The starting design is a 91-residue helical minibinder directed at Kil, a host cell division inhibitory peptide from Enterobacteriaceae.

Target sequence: MEITHNNHQYKVTPIANGTLWRLTQVDTPRDSVVLNRDQMVMAGLSHVIKPSVIDLNKVRAAQNKIVIARFLGDGVMWTKAVEEYRQATGAQP

Starting binder sequence: SQEEEVEEILEEFIALFVVVELKGENIEEELERSFDVFVSFVEGMGIEMSPEEVERIMKRLMREFSNVLSPRLRRKVERFFDRVLRFIASR

Structure prediction before any mutation:
Amino acid sequence: MEITHNNHQYKVTPIANGTLWRLTQVDTPRDSVVLNRDQMVMAGLSHVIKPSVIDLNKVRAAQNKIVIARFLGDGVMWTKAVEEYRQATGAQP
Amino acid sequence: SQEEEVEEILEEFIALFVVVELKGENIEEELERSFDVFVSFVEGMGIEMSPEEVERIMKRLMREFSNVLSPRLRRKVERFFDRVLRFIASR
Repeated sequence: MEITHNNHQYKVTPIANGTLWRLTQVDTPRDSVVLNRDQMVMAGLSHVIKPSVIDLNKVRAAQNKIVIARFLGDGVMWTKAVEEYRQATGAQP
Repeated sequence: SQEEEVEEILEEFIALFVVVELKGENIEEELERSFDVFVSFVEGMGIEMSPEEVERIMKRLMREFSNVLSPRLRRKVERFFDRVLRFIASR
């Protein structure tokens, strides 16, 4: 999602399943900052905020599977568990 | 690239730590779990990055997250990152 703020265009990317937001200035892509909900409101970006929650139980289950899969030497299980972890933490597909 | 993979997982850790602290969950347990995940990730992906390469990523991430890290959490993340760098260097 792109927005204009203070005469600059920003790409706004939700991270951590919509609990945090990365703002990248389009003209200087190395200038990124992460904001929380209150900071988004203060920046006038309340319309970007959607109800969201990270499920810590799903995160913890995936973490356990990652460790177990390496202990068992199961590469297929490991790959699935890493994907599960990334989905649970809000990583982009 | 291995750099992109490492950056993504380190970012996911920091974001998770912020959420865990916000929810009042046990941050010390999460730091330990995330370290175990990182070790498994490095071994499973065959990561061969130098400590210097990983440290550059960490500095960038700490800058990006500076506005959402409390002083207490920042110190804990810095210690976590020091542990990660020691692990990388020990390989």

All structures and effects on binding described here are computed, not measured.

On binder helix 1, Glu5, Glu8 and Glu12 pair with Kil Arg86, Glu11 pairs with Kil Arg22, and hydrophobic side chains meet Kil Leu20, Leu56, Val59 and Tyr85. Helix 2 runs along Kil Arg60, Gln63, Ile66, Arg70 and Trp78. Helix 3 and the following loop lie against a target strand, where binder Glu64 makes a backbone hydrogen bond with Kil Val34. Each mutant carries binder substitutions made in the current lead, which is initially this design.

## Mutant 1

Asp36→Gly + Glu64→Met is a predicted improvement on the current lead. Binder Met64 gives up the glutamate's salt bridge to Kil Arg22 but lies across Kil Arg22, Ser32, Val33 and Val34, keeping the backbone hydrogen bond. Binder position 36 only grazes Kil Val67 before and after, and binder Lys23 loses its hydrogen bond to the backbone of Kil Ile54. Better nonpolar coverage of the strands is a plausible cause, although neither substitution is tested alone. Both are carried forward.

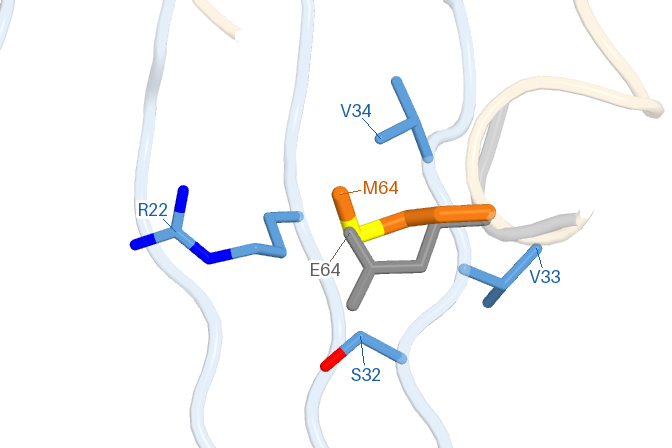
Glu64→Met, with the old side chain in gray, the new one in orange, and Kil Arg22, Ser32, Val33 and Val34 in blue. In every panel, a dashed line is a polar contact in that particular model; the text goes by what most predictions agree on, which may be fewer bonds.

## Mutant 2

Introduced into this binder, Gly44→Met is an improvement for predicted binding. The glycine scarcely reaches Kil Arg70 and Trp78, whereas methionine rests against both. Its flexible side chain probably suits the indole ring and the aliphatic stem of the arginine, enough to outweigh the loss of the salt bridge between binder Glu5 and Kil Arg86. Met44 joins the lead.

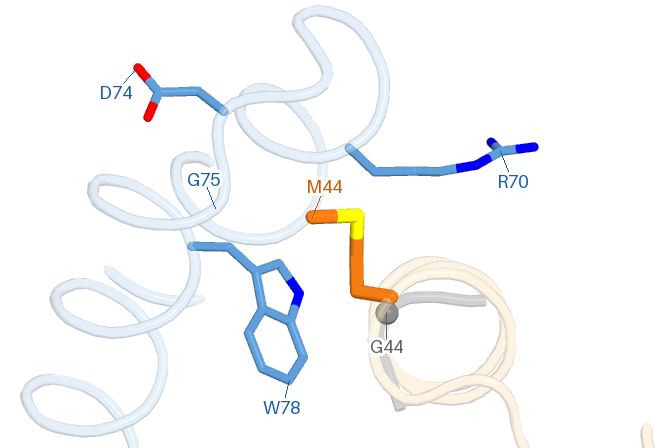
Gly44→Met beside Kil Arg70, Asp74, Gly75 and Trp78.

## Mutant 3

The modelled grip of the Ser34→Ile + Val68→Met mutant loosens sharply. Binder position 34 remains at the fringe of Kil Gln63. Binder Met68 keeps the valine's contacts with Kil Val34, Leu35 and Asn36 and adds Kil Leu20, but binder Met64 leaves Kil Val33 and binder Phe65 leaves Kil Ile15. The longer side chain may unseat its neighbours, though Ile34 could also contribute. The lead is unchanged.

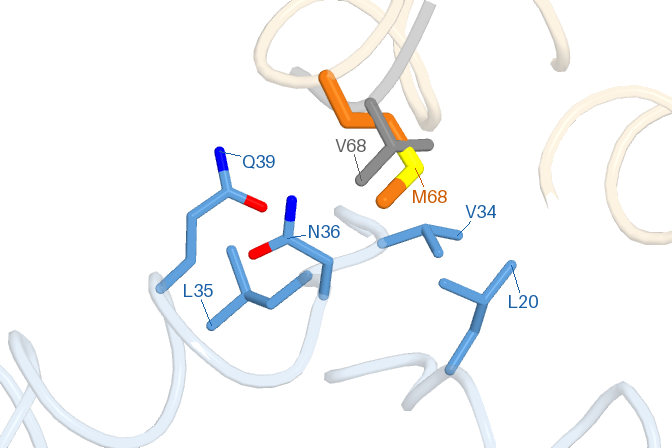
Val68→Met among Kil Leu20, Val34, Leu35, Asn36 and Gln39.

## Mutant 4

Predicted binding after Arg33→Lys + Met44→Gly + Met64→Glu is far worse than that of the current lead. Binder Lys33 loses the arginine's hydrogen bond to Kil Gln63 while keeping a positive charge near Kil Arg60. The reversions remove the methionine packing on Kil Arg70, Trp78, Val33 and Val34, and the restored salt bridge to Kil Arg22 apparently cannot compensate. None of the substitutions is kept.

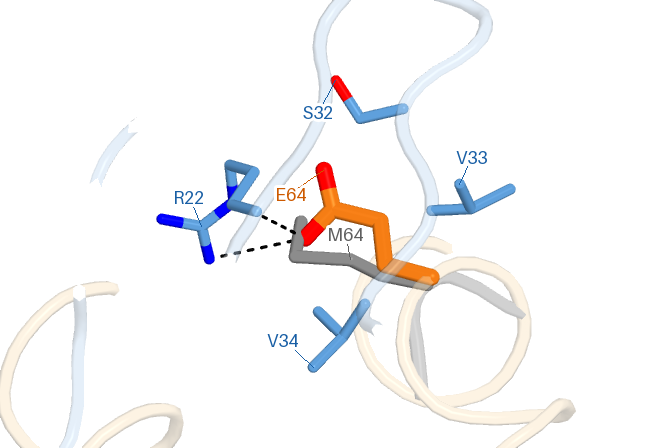
Met64→Glu against Kil Arg22, Ser32, Val33 and Val34.

## Mutant 5

For Arg33→Gln + Ser40→Phe + Phe41→Ile, predicted affinity falls steeply. In the lead, binder Arg33 hydrogen-bonds to Kil Gln63, binder Ser40 fits against Kil Ile66, Arg70 and Trp78, and binder Phe41 also meets that tryptophan. The mutant cannot be placed reliably on the target, so its contacts are unknown. Crowding by Phe40 is only a conjecture, and the set is discarded.

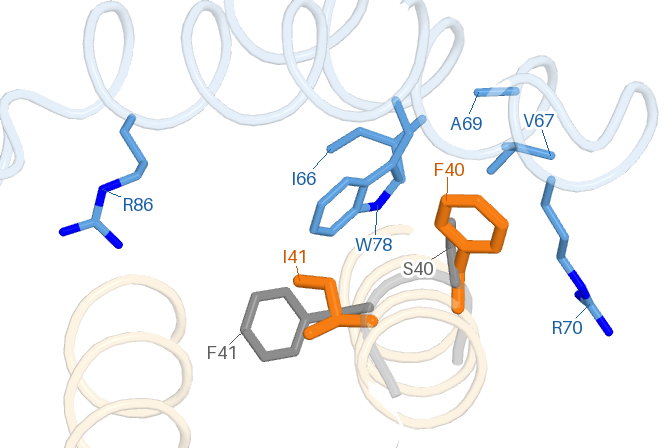
Ser40→Phe + Phe41→Ile, shown with Kil Ile66, Val67, Arg70 and Trp78.

## Mutant 6

Val20→Lys + Glu25→Ile gives a worse binder in the prediction. Binder Lys20 still touches Kil Leu56, but binder Ile25 almost loses that leucine and cannot replace the glutamate's salt bridge to Kil Arg60. Binder Leu16 and Lys23 also withdraw from Kil Val59 and Leu56, respectively. Lost charge pairing and thinner packing may both matter. The lead stands.

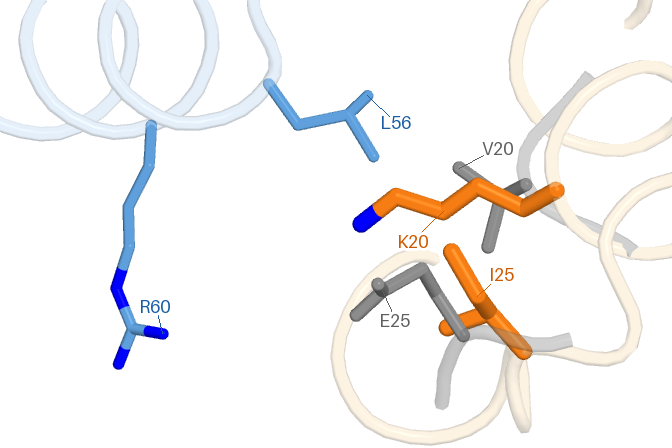
Val20→Lys + Glu25→Ile near Kil Leu56 and Arg60.

## Mutant 7

Glu8→Arg + Glu12→Gly is a computed regression from the current lead. Both glutamates pair with Kil Arg86 in the lead. Binder Arg8 now brings a like charge to that residue, and binder Gly12 makes no lasting contact and may weaken the helix. These costs seem to exceed the benefit of binder Glu5 regaining its bridge to Kil Arg86, and neither substitution is retained.

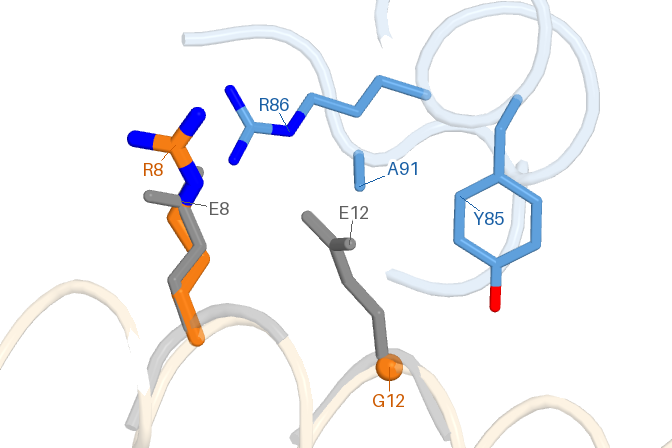
Glu8→Arg + Glu12→Gly facing Kil Tyr85, Arg86 and Ala91.

## Mutant 8

Introduced together, Glu11→Tyr + Met45→Leu + Phe65→Leu are a setback for predicted binding. Binder Tyr11 forfeits the salt bridge to Kil Arg22, while binder Leu45 meets Kil Trp78 as the methionine does. Binder Leu65 keeps Kil Val34 but no longer reaches Kil Ile15, and adjacent binder Met64 loses its backbone hydrogen bond and part of its packing. The damage appears to centre on the target's strands. The set is dropped.

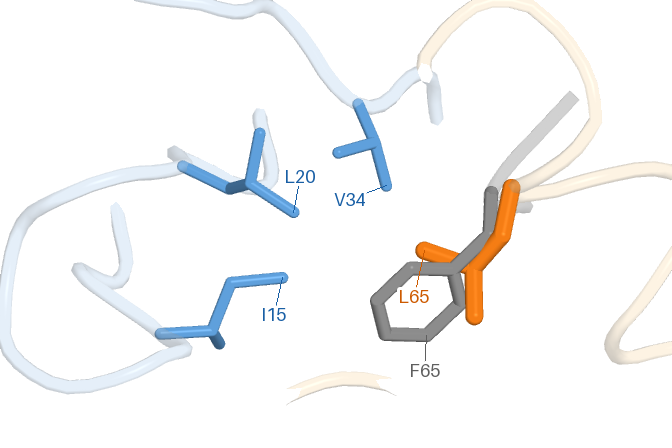
Phe65→Leu beside Kil Ile15, Leu20 and Val34.

## Mutant 9

The grip of the Glu11→Tyr + Glu12→Ile + Val68→Thr mutant is expected to loosen greatly. The glutamates' salt bridges to Kil Arg22 and Arg86 disappear, and the more polar Thr68 lets go of Kil Val34, Leu35 and Asn36. Binder Ile12 lies against Kil Tyr85, Thr89 and Ala91, but this packing seems too little to offset the losses. The lead stays as it is.

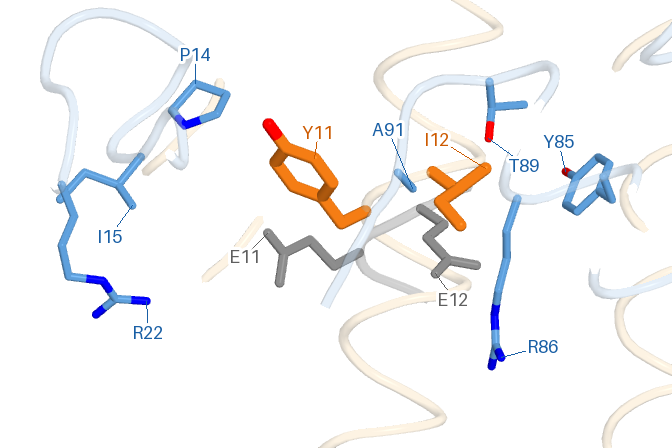
Glu11→Tyr + Glu12→Ile with Kil Ile15, Arg22, Tyr85, Arg86, Thr89 and Ala91.

## Mutant 10

Computed binding after Leu22→Met + Glu30→Met + Ser40→Ala is better than that of the current lead. Binder position 22 stays off the target, and binder Met30 exchanges a hydrogen bond to Kil Gln63 for glancing contacts. Binder Ala40 sheds the serine's hydrogen bonds but still sits against Kil Arg70 and Trp78. Nearby, binder Glu29 gains a salt bridge to Kil Arg60, and binder Arg33 shifts its hydrogen bonding from Kil Gln63 to Kil Asn64 and the Kil Arg60 backbone. The gain may reflect this resettling of helix 2, with no single substitution isolated. All three are carried forward.

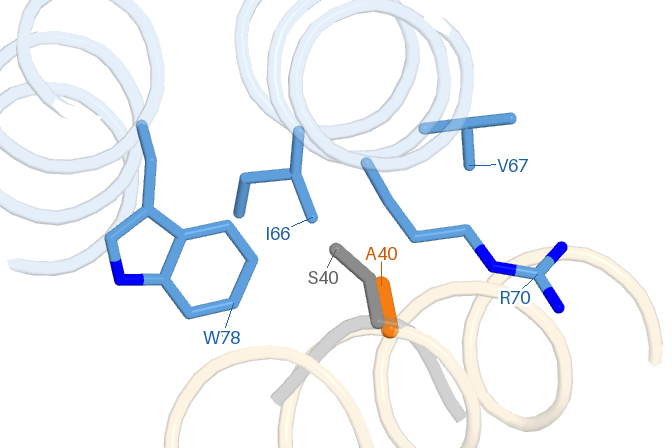
Ser40→Ala among Kil Ile66, Val67, Arg70 and Trp78.

## Mutant 11

With Lys23→Leu + Glu25→Asn + Ala40→Ile, predicted affinity is about level. Binder Leu23 and Asn25 both stay on Kil Leu56, and the asparagine replaces a salt bridge to Kil Arg60 with a hydrogen bond. Binder Ile40 adds Kil Ile66 and Val67 to the alanine's contacts. The site thus appears to tolerate a branched aliphatic residue, but the set brings no net gain and is not adopted.

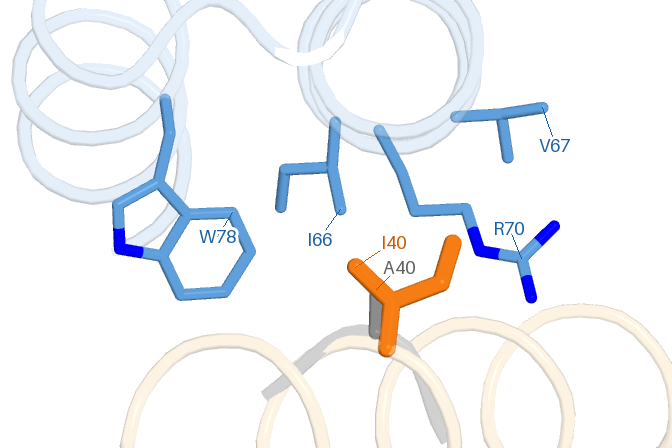
Ala40→Ile among Kil Ile66, Val67, Arg70 and Trp78.

## Mutant 12

Phe41→Met gives essentially no change in predicted binding. The methionine preserves contact with Kil Trp78 and extends to Kil Tyr85, while binder Met45 slips off the tryptophan. The exchange looks even, suggesting that an aromatic ring is not required here. The lead retains Phe41.

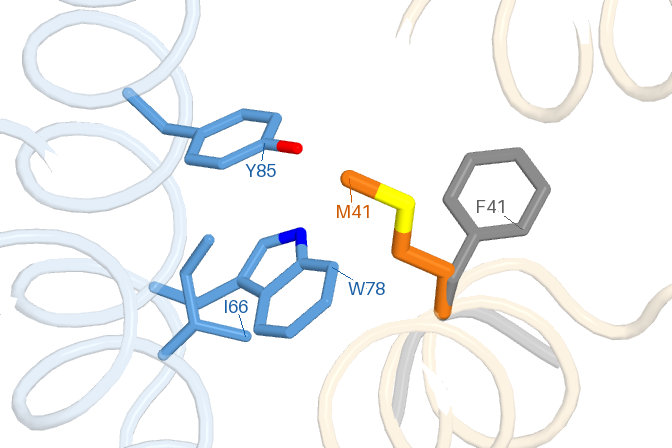
Phe41→Met next to Kil Ile66, Trp78 and Tyr85.

## Mutant 13

Phe13→Ala + Met45→Glu + Leu85→Ile shows no appreciable computed change from the current lead. Binder position 13 only brushes Kil Tyr85 with either side chain, and binder position 85 has no stable contact. Binder Glu45 trades packing on Kil Trp78 for a hydrogen bond to it, and binder Met44 picks up Kil Gly73. These positions seem permissive, but the substitutions are not kept.

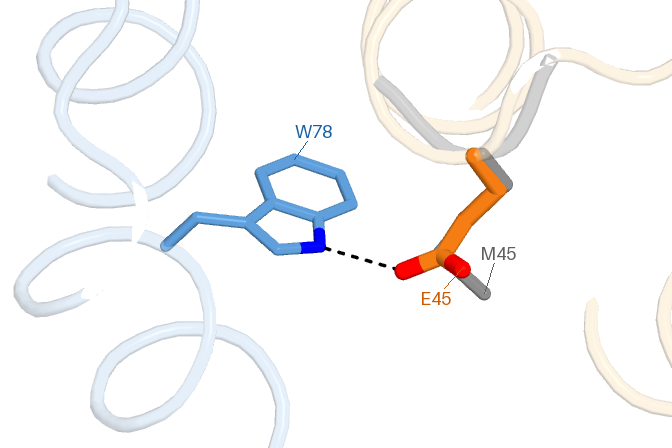
Met45→Glu beside Kil Trp78.

## Mutant 14

In this binder, Val18→Met + Met64→Asp is a predicted setback for binding. Binder position 18 contacts Kil Leu20 either way. Binder Asp64 keeps the backbone hydrogen bond, pairs with Kil Arg22 and hydrogen-bonds to Kil Ser32, yet loses the methionine's broad packing. As with glutamate at this position, polar bonds appear to be worth less than nonpolar coverage. The lead is unchanged.

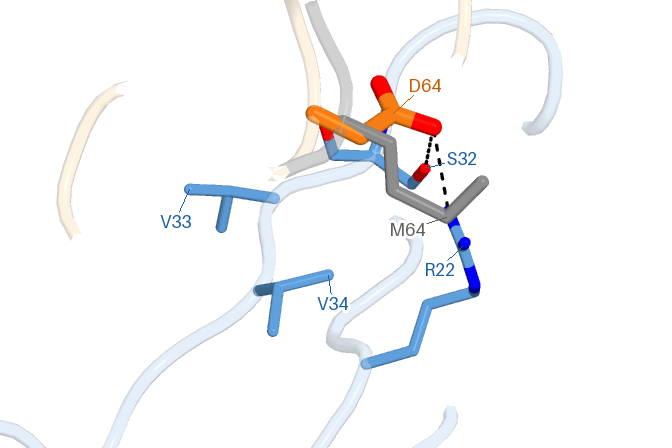
Met64→Asp against Kil Arg22, Ser32, Val33 and Val34.

## Mutant 15

The predicted grip of the Glu11→Pro + Ala15→Thr + Glu29→Phe mutant loosens markedly. Binder Pro11 and Phe29 make no persistent contact, so the glutamates' salt bridges to Kil Arg22 and Arg60 are lost. Proline may also distort helix 1. Closer contact between binder Thr15 and Kil Ala16 does not rescue the set, which is rejected.

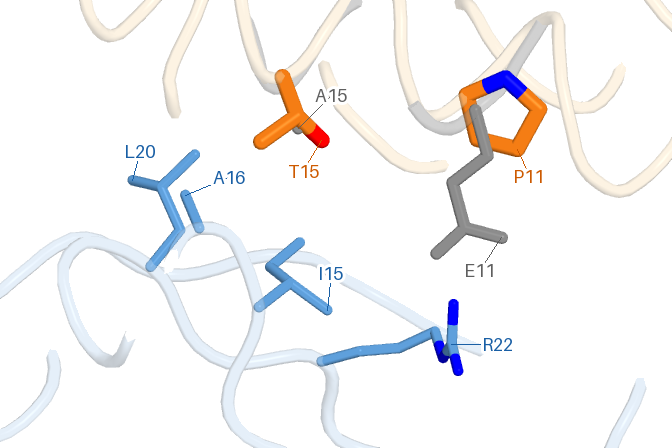
Glu11→Pro + Ala15→Thr near Kil Ile15, Ala16, Leu20 and Arg22.

## Mutant 16

Modelled binding after Glu12→Tyr + Glu29→Leu + Met44→Leu is far worse than that of the current lead. Binder Tyr12 keeps Kil Ala91 but loses Kil Arg86, and binder Leu29 disengages from Kil Arg60. Binder Leu44 contacts Kil Arg70 and Trp78 just as the methionine does, so the missing salt bridges are the likelier cause. Nothing is carried forward.

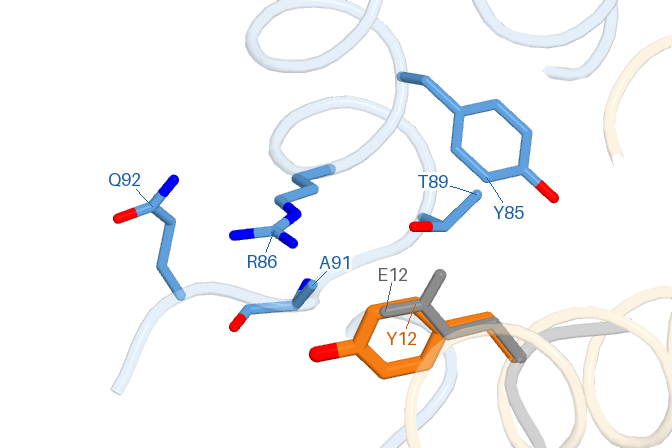
Glu12→Tyr with Kil Tyr85, Arg86, Thr89, Ala91 and Gln92.

## Mutant 17

For Val20→Ser + Arg33→Asn + Phe41→Met, predicted affinity rises. Binder Asn33 gives up the arginine's hydrogen bonds, forms its own with Kil Gln63 and removes a positive charge from beside Kil Arg60. Binder Ser20 only skims Kil Leu56, where valine packs, and binder Met41 remains on Kil Trp78. Binder Glu8 and Glu12 lose their bridges to Kil Arg86 as helix 1 gains packing on Kil Ile15, Arg22 and Thr89. Since Phe41→Met alone is neutral, relief of repulsion is a reasonable but unproven explanation. All three substitutions enter the lead.

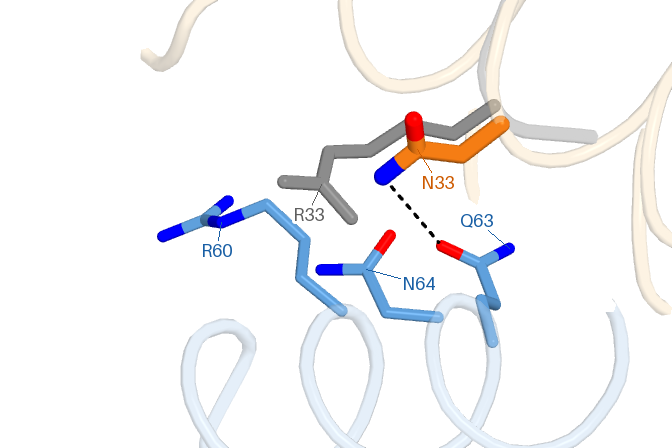
Arg33→Asn beside Kil Arg60, Gln63 and Asn64.

## Mutant 18

Phe65→Tyr yields a worse predicted binder. The tyrosine holds Kil Val34 but loses Kil Ile15. Binder Ala15 also leaves that isoleucine, and binder Glu11 packs less against Kil Arg22, although binder Glu25 regains a salt bridge to Kil Arg60. The added hydroxyl probably fits poorly in this hydrophobic patch. Phe65 stays.

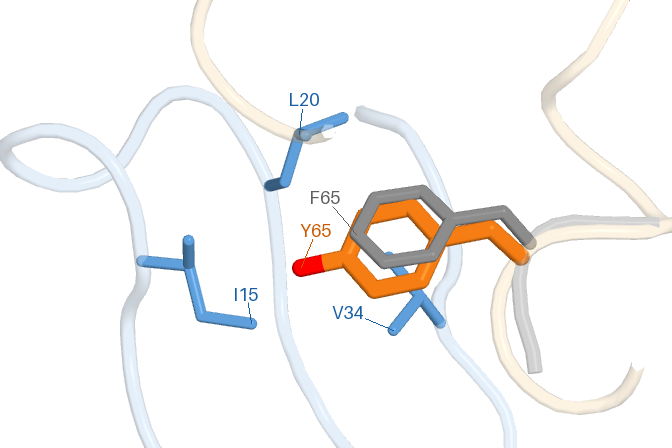
Phe65→Tyr beside Kil Ile15, Leu20 and Val34.

## Final design and target preferences

Mutant 17 is the best design overall and is predicted to bind far better than the start, with a confidently modelled interface. It carries Val20→Ser + Leu22→Met + Glu30→Met + Arg33→Asn + Asp36→Gly + Ser40→Ala + Phe41→Met + Gly44→Met + Glu64→Met.

Final binder sequence: SQEEEVEEILEEFIALFVVSEMKGENIEEMLENSFGVFVAMVEMMGIEMSPEEVERIMKRLMRMFSNVLSPRLRRKVERFFDRVLRFIASR

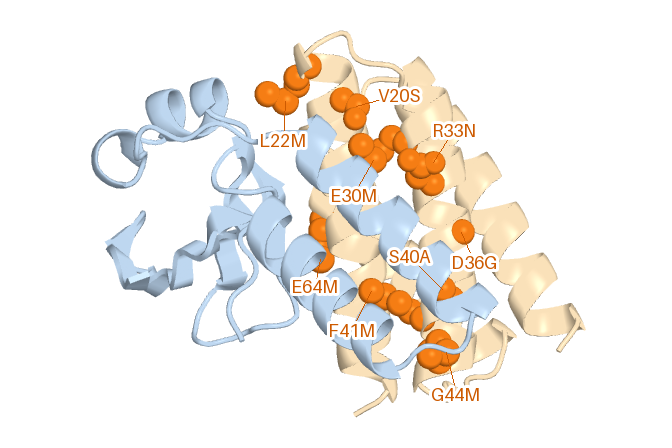
The final complex, with Kil in pale blue, the binder in pale orange and the side chains that differ from the start as orange spheres.

The predictions favor nonpolar coverage of two target regions. On the strands around Kil Ile15 and Val34, they favor binder Met64 with its backbone hydrogen bond, followed by Phe65 and a compact Val68. At Kil Arg70 and Trp78, they favor binder Met44, the only gain shown by a lone substitution, beside alanine or a tolerated isoleucine at position 40 and methionine or phenylalanine at 41. Binder Leu16, Val18, Val19 and Val37 supply further packing.

Around these patches, the favored binder has Glu11, Glu29 and Glu43 facing Kil Arg22, Arg60 and Arg70, respectively, and a neutral Asn33 bonded to Kil Gln63. Every mutant replacing binder Glu11, Glu12 or Glu29 fares worse, though always with other substitutions, and the salt bridges to Kil Arg86 appear dispensable. The predictions argue directly against tyrosine at binder position 65. On the less certain evidence of combined substitutions, they also disfavor leucine there, an acid at 64, methionine or threonine at 68, phenylalanine at 40, proline at 11, and positive charge at 8 or 33.